# Fitting a Minibinder to an Actin-Like Protein Surface

The surface covered by the binder consisted of a helix, a short stretch of strand and neighbouring loops. It belonged to an actin-like protein N-terminal domain-containing protein from an unclassified Asticcacaulis.

Target sequence: MPSEPVYSRAVITIDSHKAQITRLNHDSHHSHLIRASGKSTPQHNSDVRHVHEFFAAVCDDLTGLEQVLVTGGHSGLSEFRHYVTSHRPALVNRIVGYETVNDPTEGQRVAFGRAYFDKIRDGLVP

Starting minibinder, 65 residues: PYEEVLRLKEKYKDDPEKGASFQIAYNMMMRLVAAEVEAHGGVSEEAQSRIFSNFFRRFAELIAN

In silico complex, binder last:
Amino acid sequence: MPSEPVYSRAVITIDSHKAQITRLNHDSHHSHLIRASGKSTPQHNSDVRHVHEFFAAVCDDLTGLEQVLVTGGHSGLSEFRHYVTSHRPALVNRIVGYETVNDPTEGQRVAFGRAYFDKIRDGLVP
Amino acid sequence: PYEEVLRLKEKYKDDPEKGASFQIAYNMMMRLVAAEVEAHGGVSEEAQSRIFSNFFRRFAELIAN
Repeated sequence: MPSEPVYSRAVITIDSHKAQITRLNHDSHHSHLIRASGKSTPQHNSDVRHVHEFFAAVCDDLTGLEQVLVTGGHSGLSEFRHYVTSHRPALVNRIVGYETVNDPTEGQRVAFGRAYFDKIRDGLVP
Repeated sequence: PYEEVLRLKEKYKDDPEKGASFQIAYNMMMRLVAAEVEAHGGVSEEAQSRIFSNFFRRFAELIAN
């Protein structure tokens, strides 16, 4: 079997229910989805705990990456950012930005991620 | 100036690279707007002019590279 590509970068799109995670380099990409557990039922008042368990799973998946770009809607970005800064300080330095991108397709996510990482490399994005 | 921002959005909606550059510059603009609102309770005519000028300059830089 040929070896799989090694990815040091990812762009994700996240809200409180799911995260589309696209690992990419210059030539290739691979996406996968993490959903908040279906075990959460309407009976519990611990929606915050369920969302935090989901965010933890996303952050665990991002372990080892050198650069991560987080995209999503305003509220999803705010919630995830708060979780990361409060509970995952090691990841804080890996996240290069939080950018509003509304419901991107995989292709749009790849294009945005590549453009963003290139502009960081060139010093065009603060 | 807002009309020009909308024109650029429409112009590049089907161009993945320039559309991404637009979104990057637009997000920067919206952060500047939010900062003005927080600091001053609104966006003065002078601040608005400065923010739009910055957007157009930044967007031009992004698509030139």

On the target, the helix supplied G107, Q108, A111, F112, A115, Y116 and K119, the strand supplied Y98, E99 and T100, and loops added V101, L124, V125 and P126. All structures and effects on binding were computed with a model, not measured. Each variant was built on the best design so far, called the parent, and compared with it.

## Helix 2 and the rest of the binder scaffold

The first variant combined I24R in binder helix 2 with E61D in helix 3, and was predicted to be harmful. One replacement put a charge in place of a hydrocarbon side chain, and the other shortened an acidic one. Neither the starting design nor the variant could be placed reliably on the target, so contacts offered no explanation, and the two effects could not be separated.

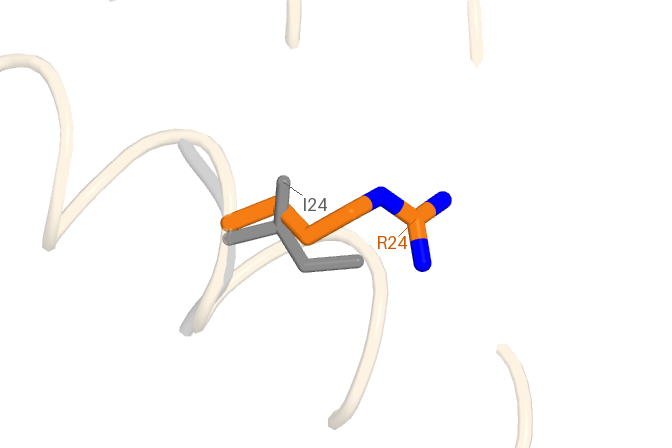
I24R, with the old binder laid onto the new pose, the old side chain gray and the new one orange; target residues, blue in the close-ups, are here too distant to be drawn. The close-ups each come from a single predicted structure, whose polar contacts are dashed; the text follows the consensus of the predictions, so the two can differ.

A20Y, in helix 2, was also predicted to be harmful. A methyl group gave way to a bulky aromatic ring, but without a dependable pose, crowding remained only a guess.

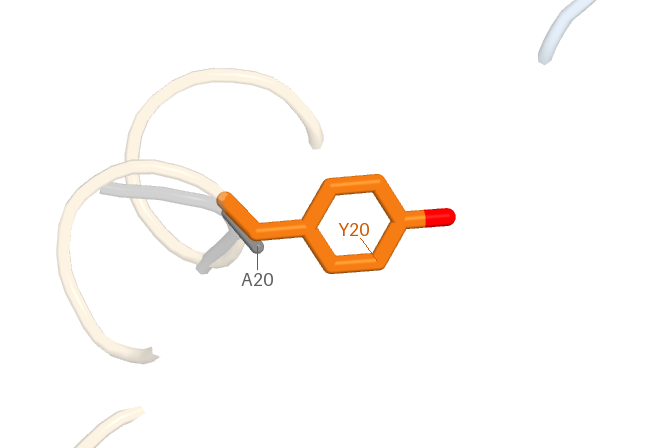
A20Y, with the old binder laid onto the new pose and no target residue near enough to draw.

The prediction for M28L, further along helix 2, was harmful too. Leucine kept the position hydrophobic while trading a flexible chain for a branched one. The binder's placement stayed uncertain, leaving the cause unknown.

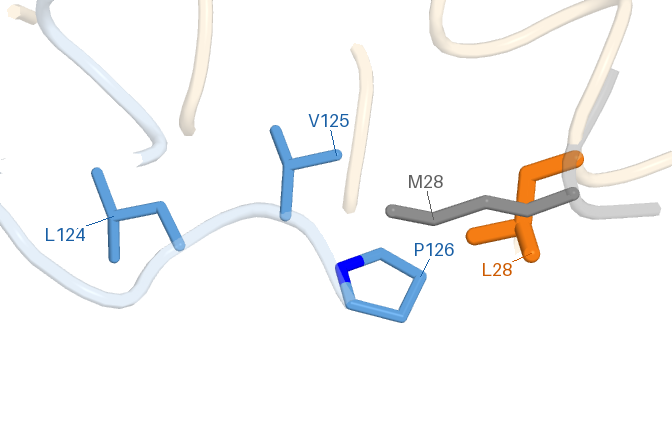
M28L with target residues L124, V125 and P126.

S21G, in the same helix, was predicted to do harm. Glycine removed a hydroxyl and generally makes helices less stable. Either could have mattered, but there were no trustworthy contacts to compare.

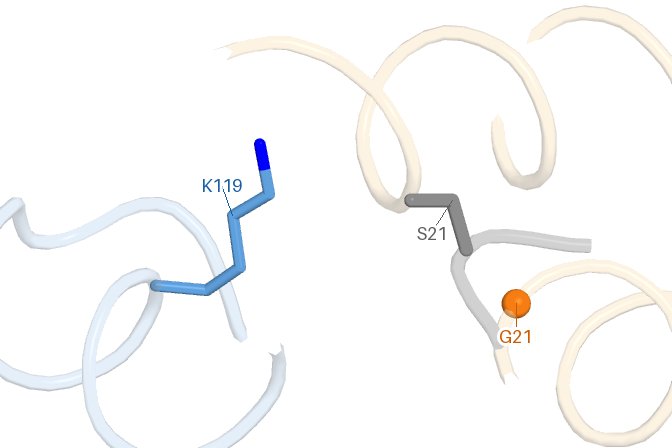
S21G with target residue K119.

R31A was likewise predicted to be harmful. It stripped a long, positively charged side chain from helix 2, although the unsettled poses could not show what that cost. The starting design remained the parent.

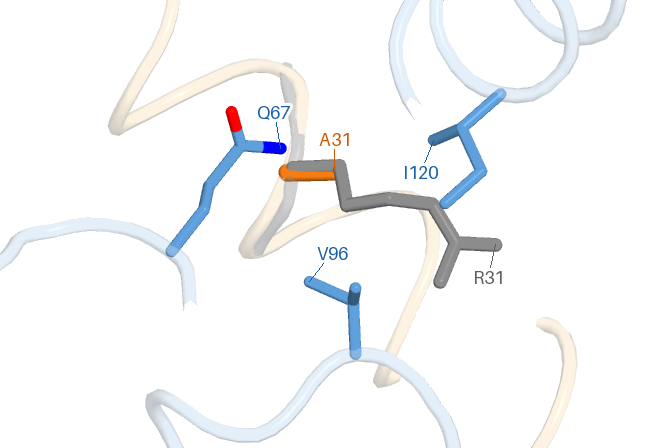
R31A, with the old binder laid onto the new pose, and target residues Q67, V96 and I120.

G42E, in a binder loop, was predicted to be helpful, and this variant became the parent. The binder now took up a well-defined position, yet E42 itself made no consistent contact with the target. The benefit may have been indirect, through a less flexible loop or a change in overall charge.

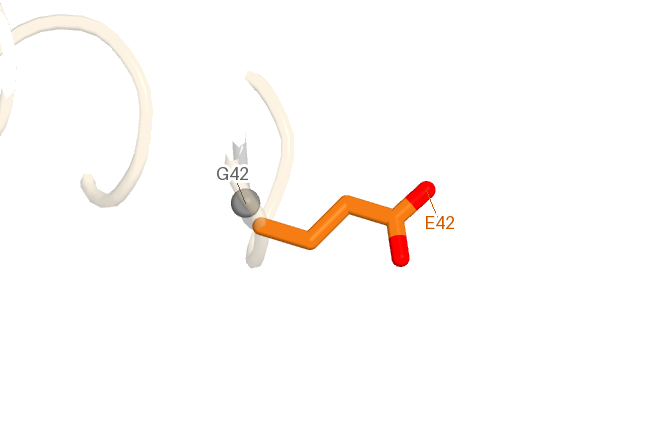
G42E, with no target residue near enough to draw.

## The target loop around L124 and V125

R58N, in binder helix 3, was predicted to be very harmful. The parent's arginine had formed a hydrogen bond to the backbone of target L124, whereas the variant had no reliable placement. Asparagine can also donate hydrogen bonds, but it was probably too short to span the same gap.

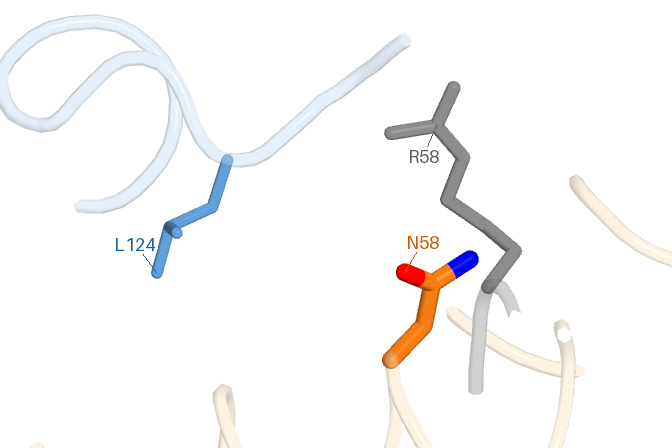
R58N with target residue L124.

For M28W, the predicted effect was also strongly harmful. Binder M28 had rested against target V125, and with tryptophan the pose became uncertain. Together with the earlier leucine result, this suggested that the slender, flexible shape of methionine mattered as well as its hydrophobicity.

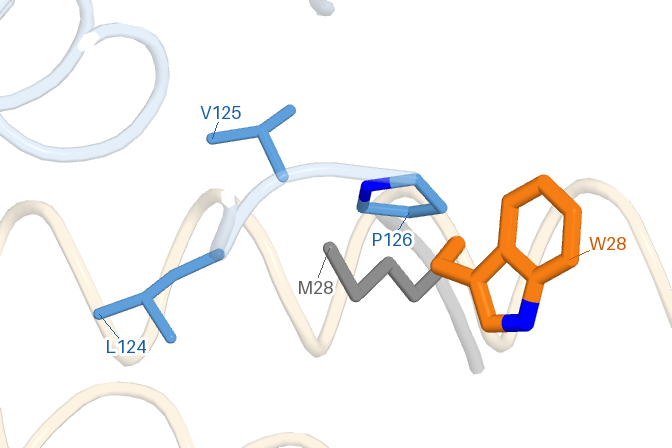
M28W with target residues L124, V125 and P126.

## The face of the target helix

P16D, near the start of binder helix 2, was predicted to be very helpful and was carried forward. Proline had only grazed target A111, while aspartate lay against target Q108. Elsewhere, binder A20 gained packing against target A111, and a hydrogen bond from the backbone of binder L62 to target K119 was lost. Aspartate suits both the beginning of a helix and a polar neighbour such as glutamine, so it may have helped helix 2 settle against the target.

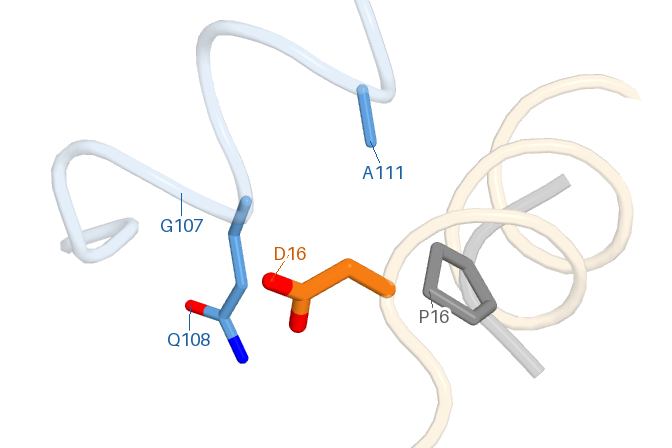
P16D with target residues G107, Q108 and A111.

Pairing I24K in helix 2 with L62M in helix 3 was predicted to be very harmful. Binder I24 had nestled against target F112, A115 and Y116, and binder L62 against target K119, but the variant could no longer be positioned with confidence. A charge on that hydrophobic patch was a plausible cause, consistent with the earlier variant containing I24R. Neither variant, however, changed position 24 alone.

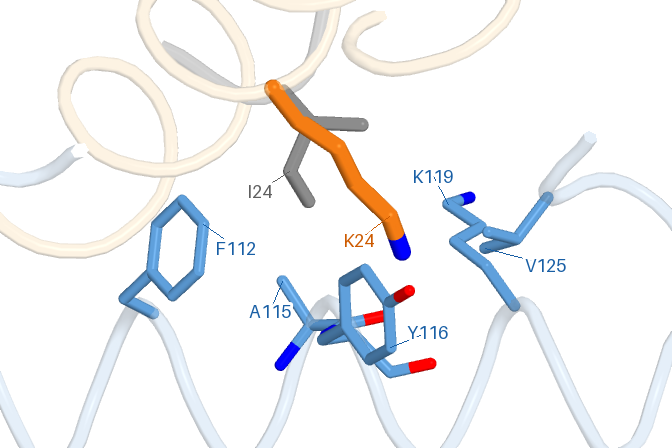
I24K, with the variant laid onto the parent's pose, and target residues F112, A115, Y116, K119 and V125.

E17D, in helix 2, was predicted to be harmful. It kept the charge and shortened the side chain by one carbon. Both residues merely brushed target A111, so the contacts did not account for the difference.

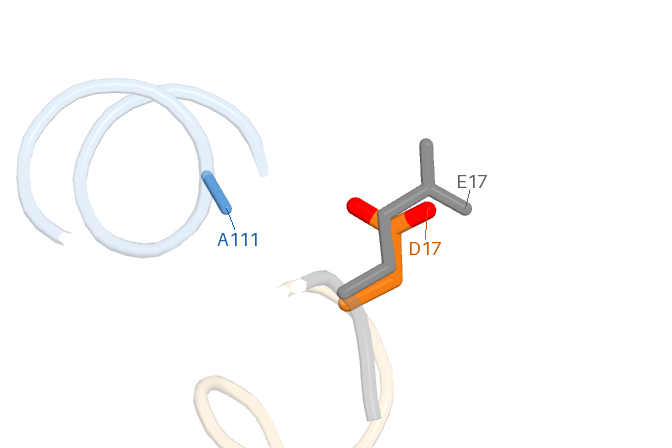
E17D with target residue A111.

## The target strand and the adjacent helix

A variant carrying A20D and R31A, both in helix 2, was predicted to be highly harmful. In the parent, binder A20 sat against target A111 and F112, and binder R31 formed a salt bridge with target E99. The variant lacked a dependable pose. Placing a carboxylate against nonpolar side chains and removing a charge pair could each have contributed, in unknown proportions.

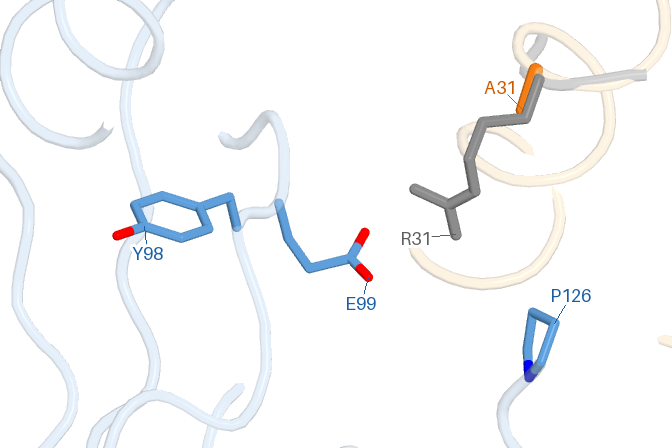
R31A, with the variant laid onto the parent's pose, and target residues Y98, E99 and P126.

R31N on its own was predicted to be very harmful. The salt bridge with target E99 disappeared, and asparagine found no lasting contact in its place. Since alanine had also fared poorly here, the position appeared to need the reach and positive charge of arginine.

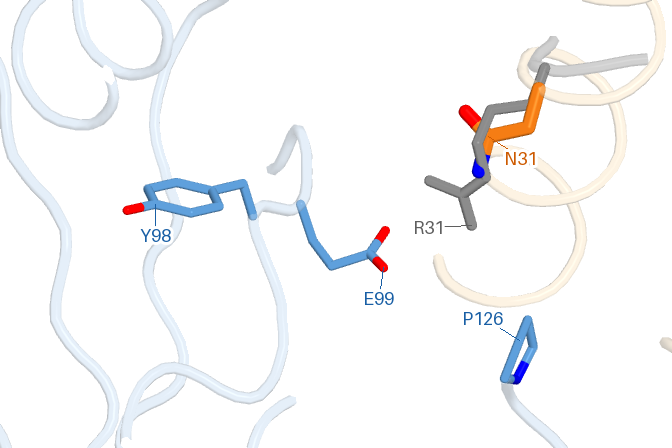
R31N with target residues Y98, E99 and P126.

## Around target K119

N65Q, at the binder's C-terminus, was predicted to be harmless, leaving the design about level with the parent. Asparagine had lightly touched target K119, and the longer glutamine made similarly faint contact with target D118, D122 and L124. Such glancing contacts at a chain end probably counted for little. The parent was kept.

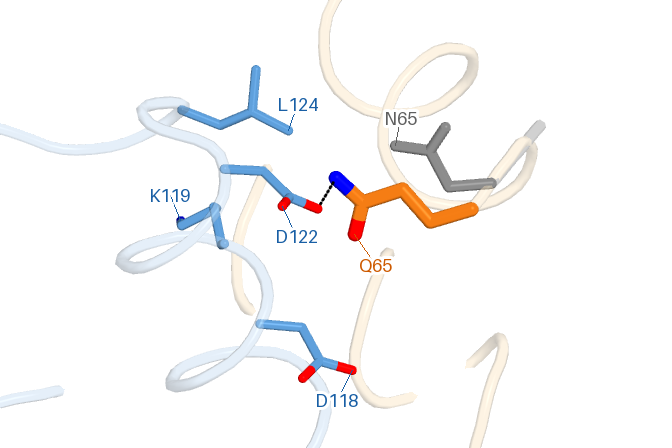
N65Q with target residues D118, K119, D122 and L124.

L62F, in helix 3, was predicted to be helpful and passed into the parent. Leucine had leaned on target K119, while phenylalanine reached both K119 and L124. Its broad ring plausibly covered the hydrocarbon part of the lysine and the nearby leucine together. Binder S21 also gained a hydrogen bond to target K119, while binder A20 lost its packing against target A111.

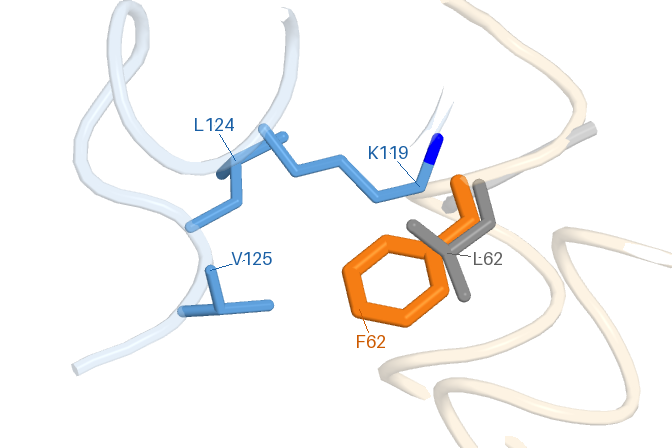
L62F with target residues K119, L124 and V125.

Together, S21D and L32E in helix 2 were predicted to be helpful, and both were carried forward. At binder position 21, the hydrogen bond to target K119 became a salt bridge. Binder position 32 had no consistent target contact before or after. The new charge pair was the more obvious explanation, and it fitted the poor result with glycine, but no variant separated it from L32E.

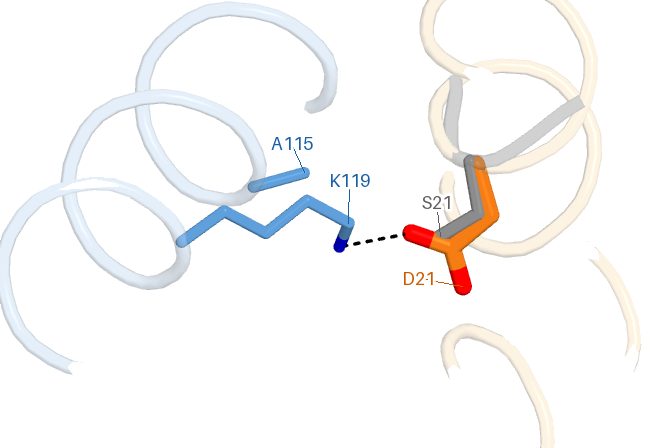
S21D with target residues A115 and K119.

F62I was predicted to be very harmful. Isoleucine still met target K119 but no longer reached L124. Packing was also lost between binder I24 and target K119 and between binder N27 and target T100, although binder M28 gained contact with target V125. The smaller, β-branched side chain apparently could not fill the ring's place and may have shifted how the binder sat. The parent kept F62.

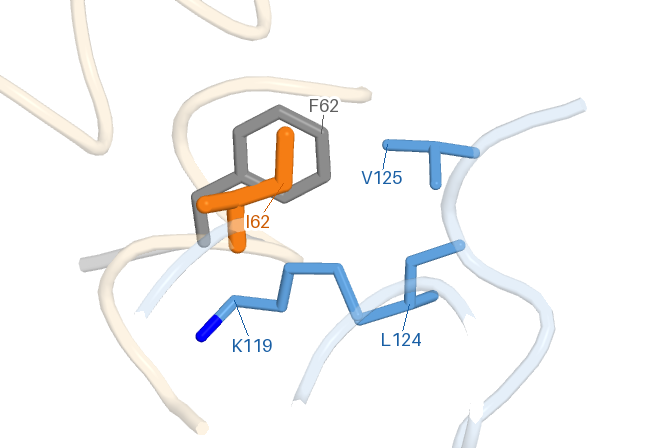
F62I with target residues K119, L124 and V125.

## The interface as a whole

The best design carried P16D, S21D, L32E, G42E and L62F. Its predicted binding was far better than that of the starting design, and its interface was modelled with confidence.

Final sequence: PYEEVLRLKEKYKDDDEKGADFQIAYNMMMREVAAEVEAHGEVSEEAQSRIFSNFFRRFAEFIAN

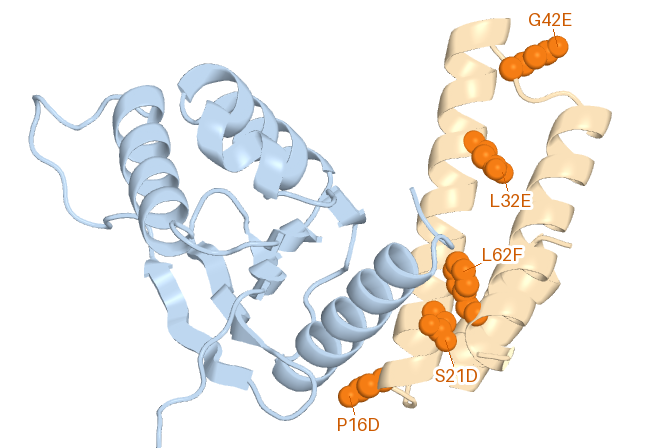
The whole final complex, with the target pale blue, the binder pale orange and the side chains that differ from the start shown as orange spheres.

Binder helix 2 carried most of the interface. At its centre, the predictions favored nonpolar side chains: a small A20 against target F112, and I24 against target F112, A115, Y116 and K119. Polar amides served the target strand, with binder Q23 and N27 both hydrogen bonding to the backbone of target T100. Q23 also lay against target F112, and N27 bonded to target E99, although neither binder position was varied.

Around this centre, the predictions favored complementary charges: a long, basic R31 for target E99 and, with less certainty, an acidic D21 for target K119. They also favored binder D16 beside target Q108, an aromatic F62 spanning target K119 and L124, and E42 in a loop outside the contact surface. They argued against shortening binder R31, R58 or E17, shrinking F62, placing glycine at position 21, or exchanging M28 for leucine or tryptophan. Tyrosine at binder position 20 was disfavored too, as was charge at positions 20 and 24, though the evidence on charge came only from paired replacements.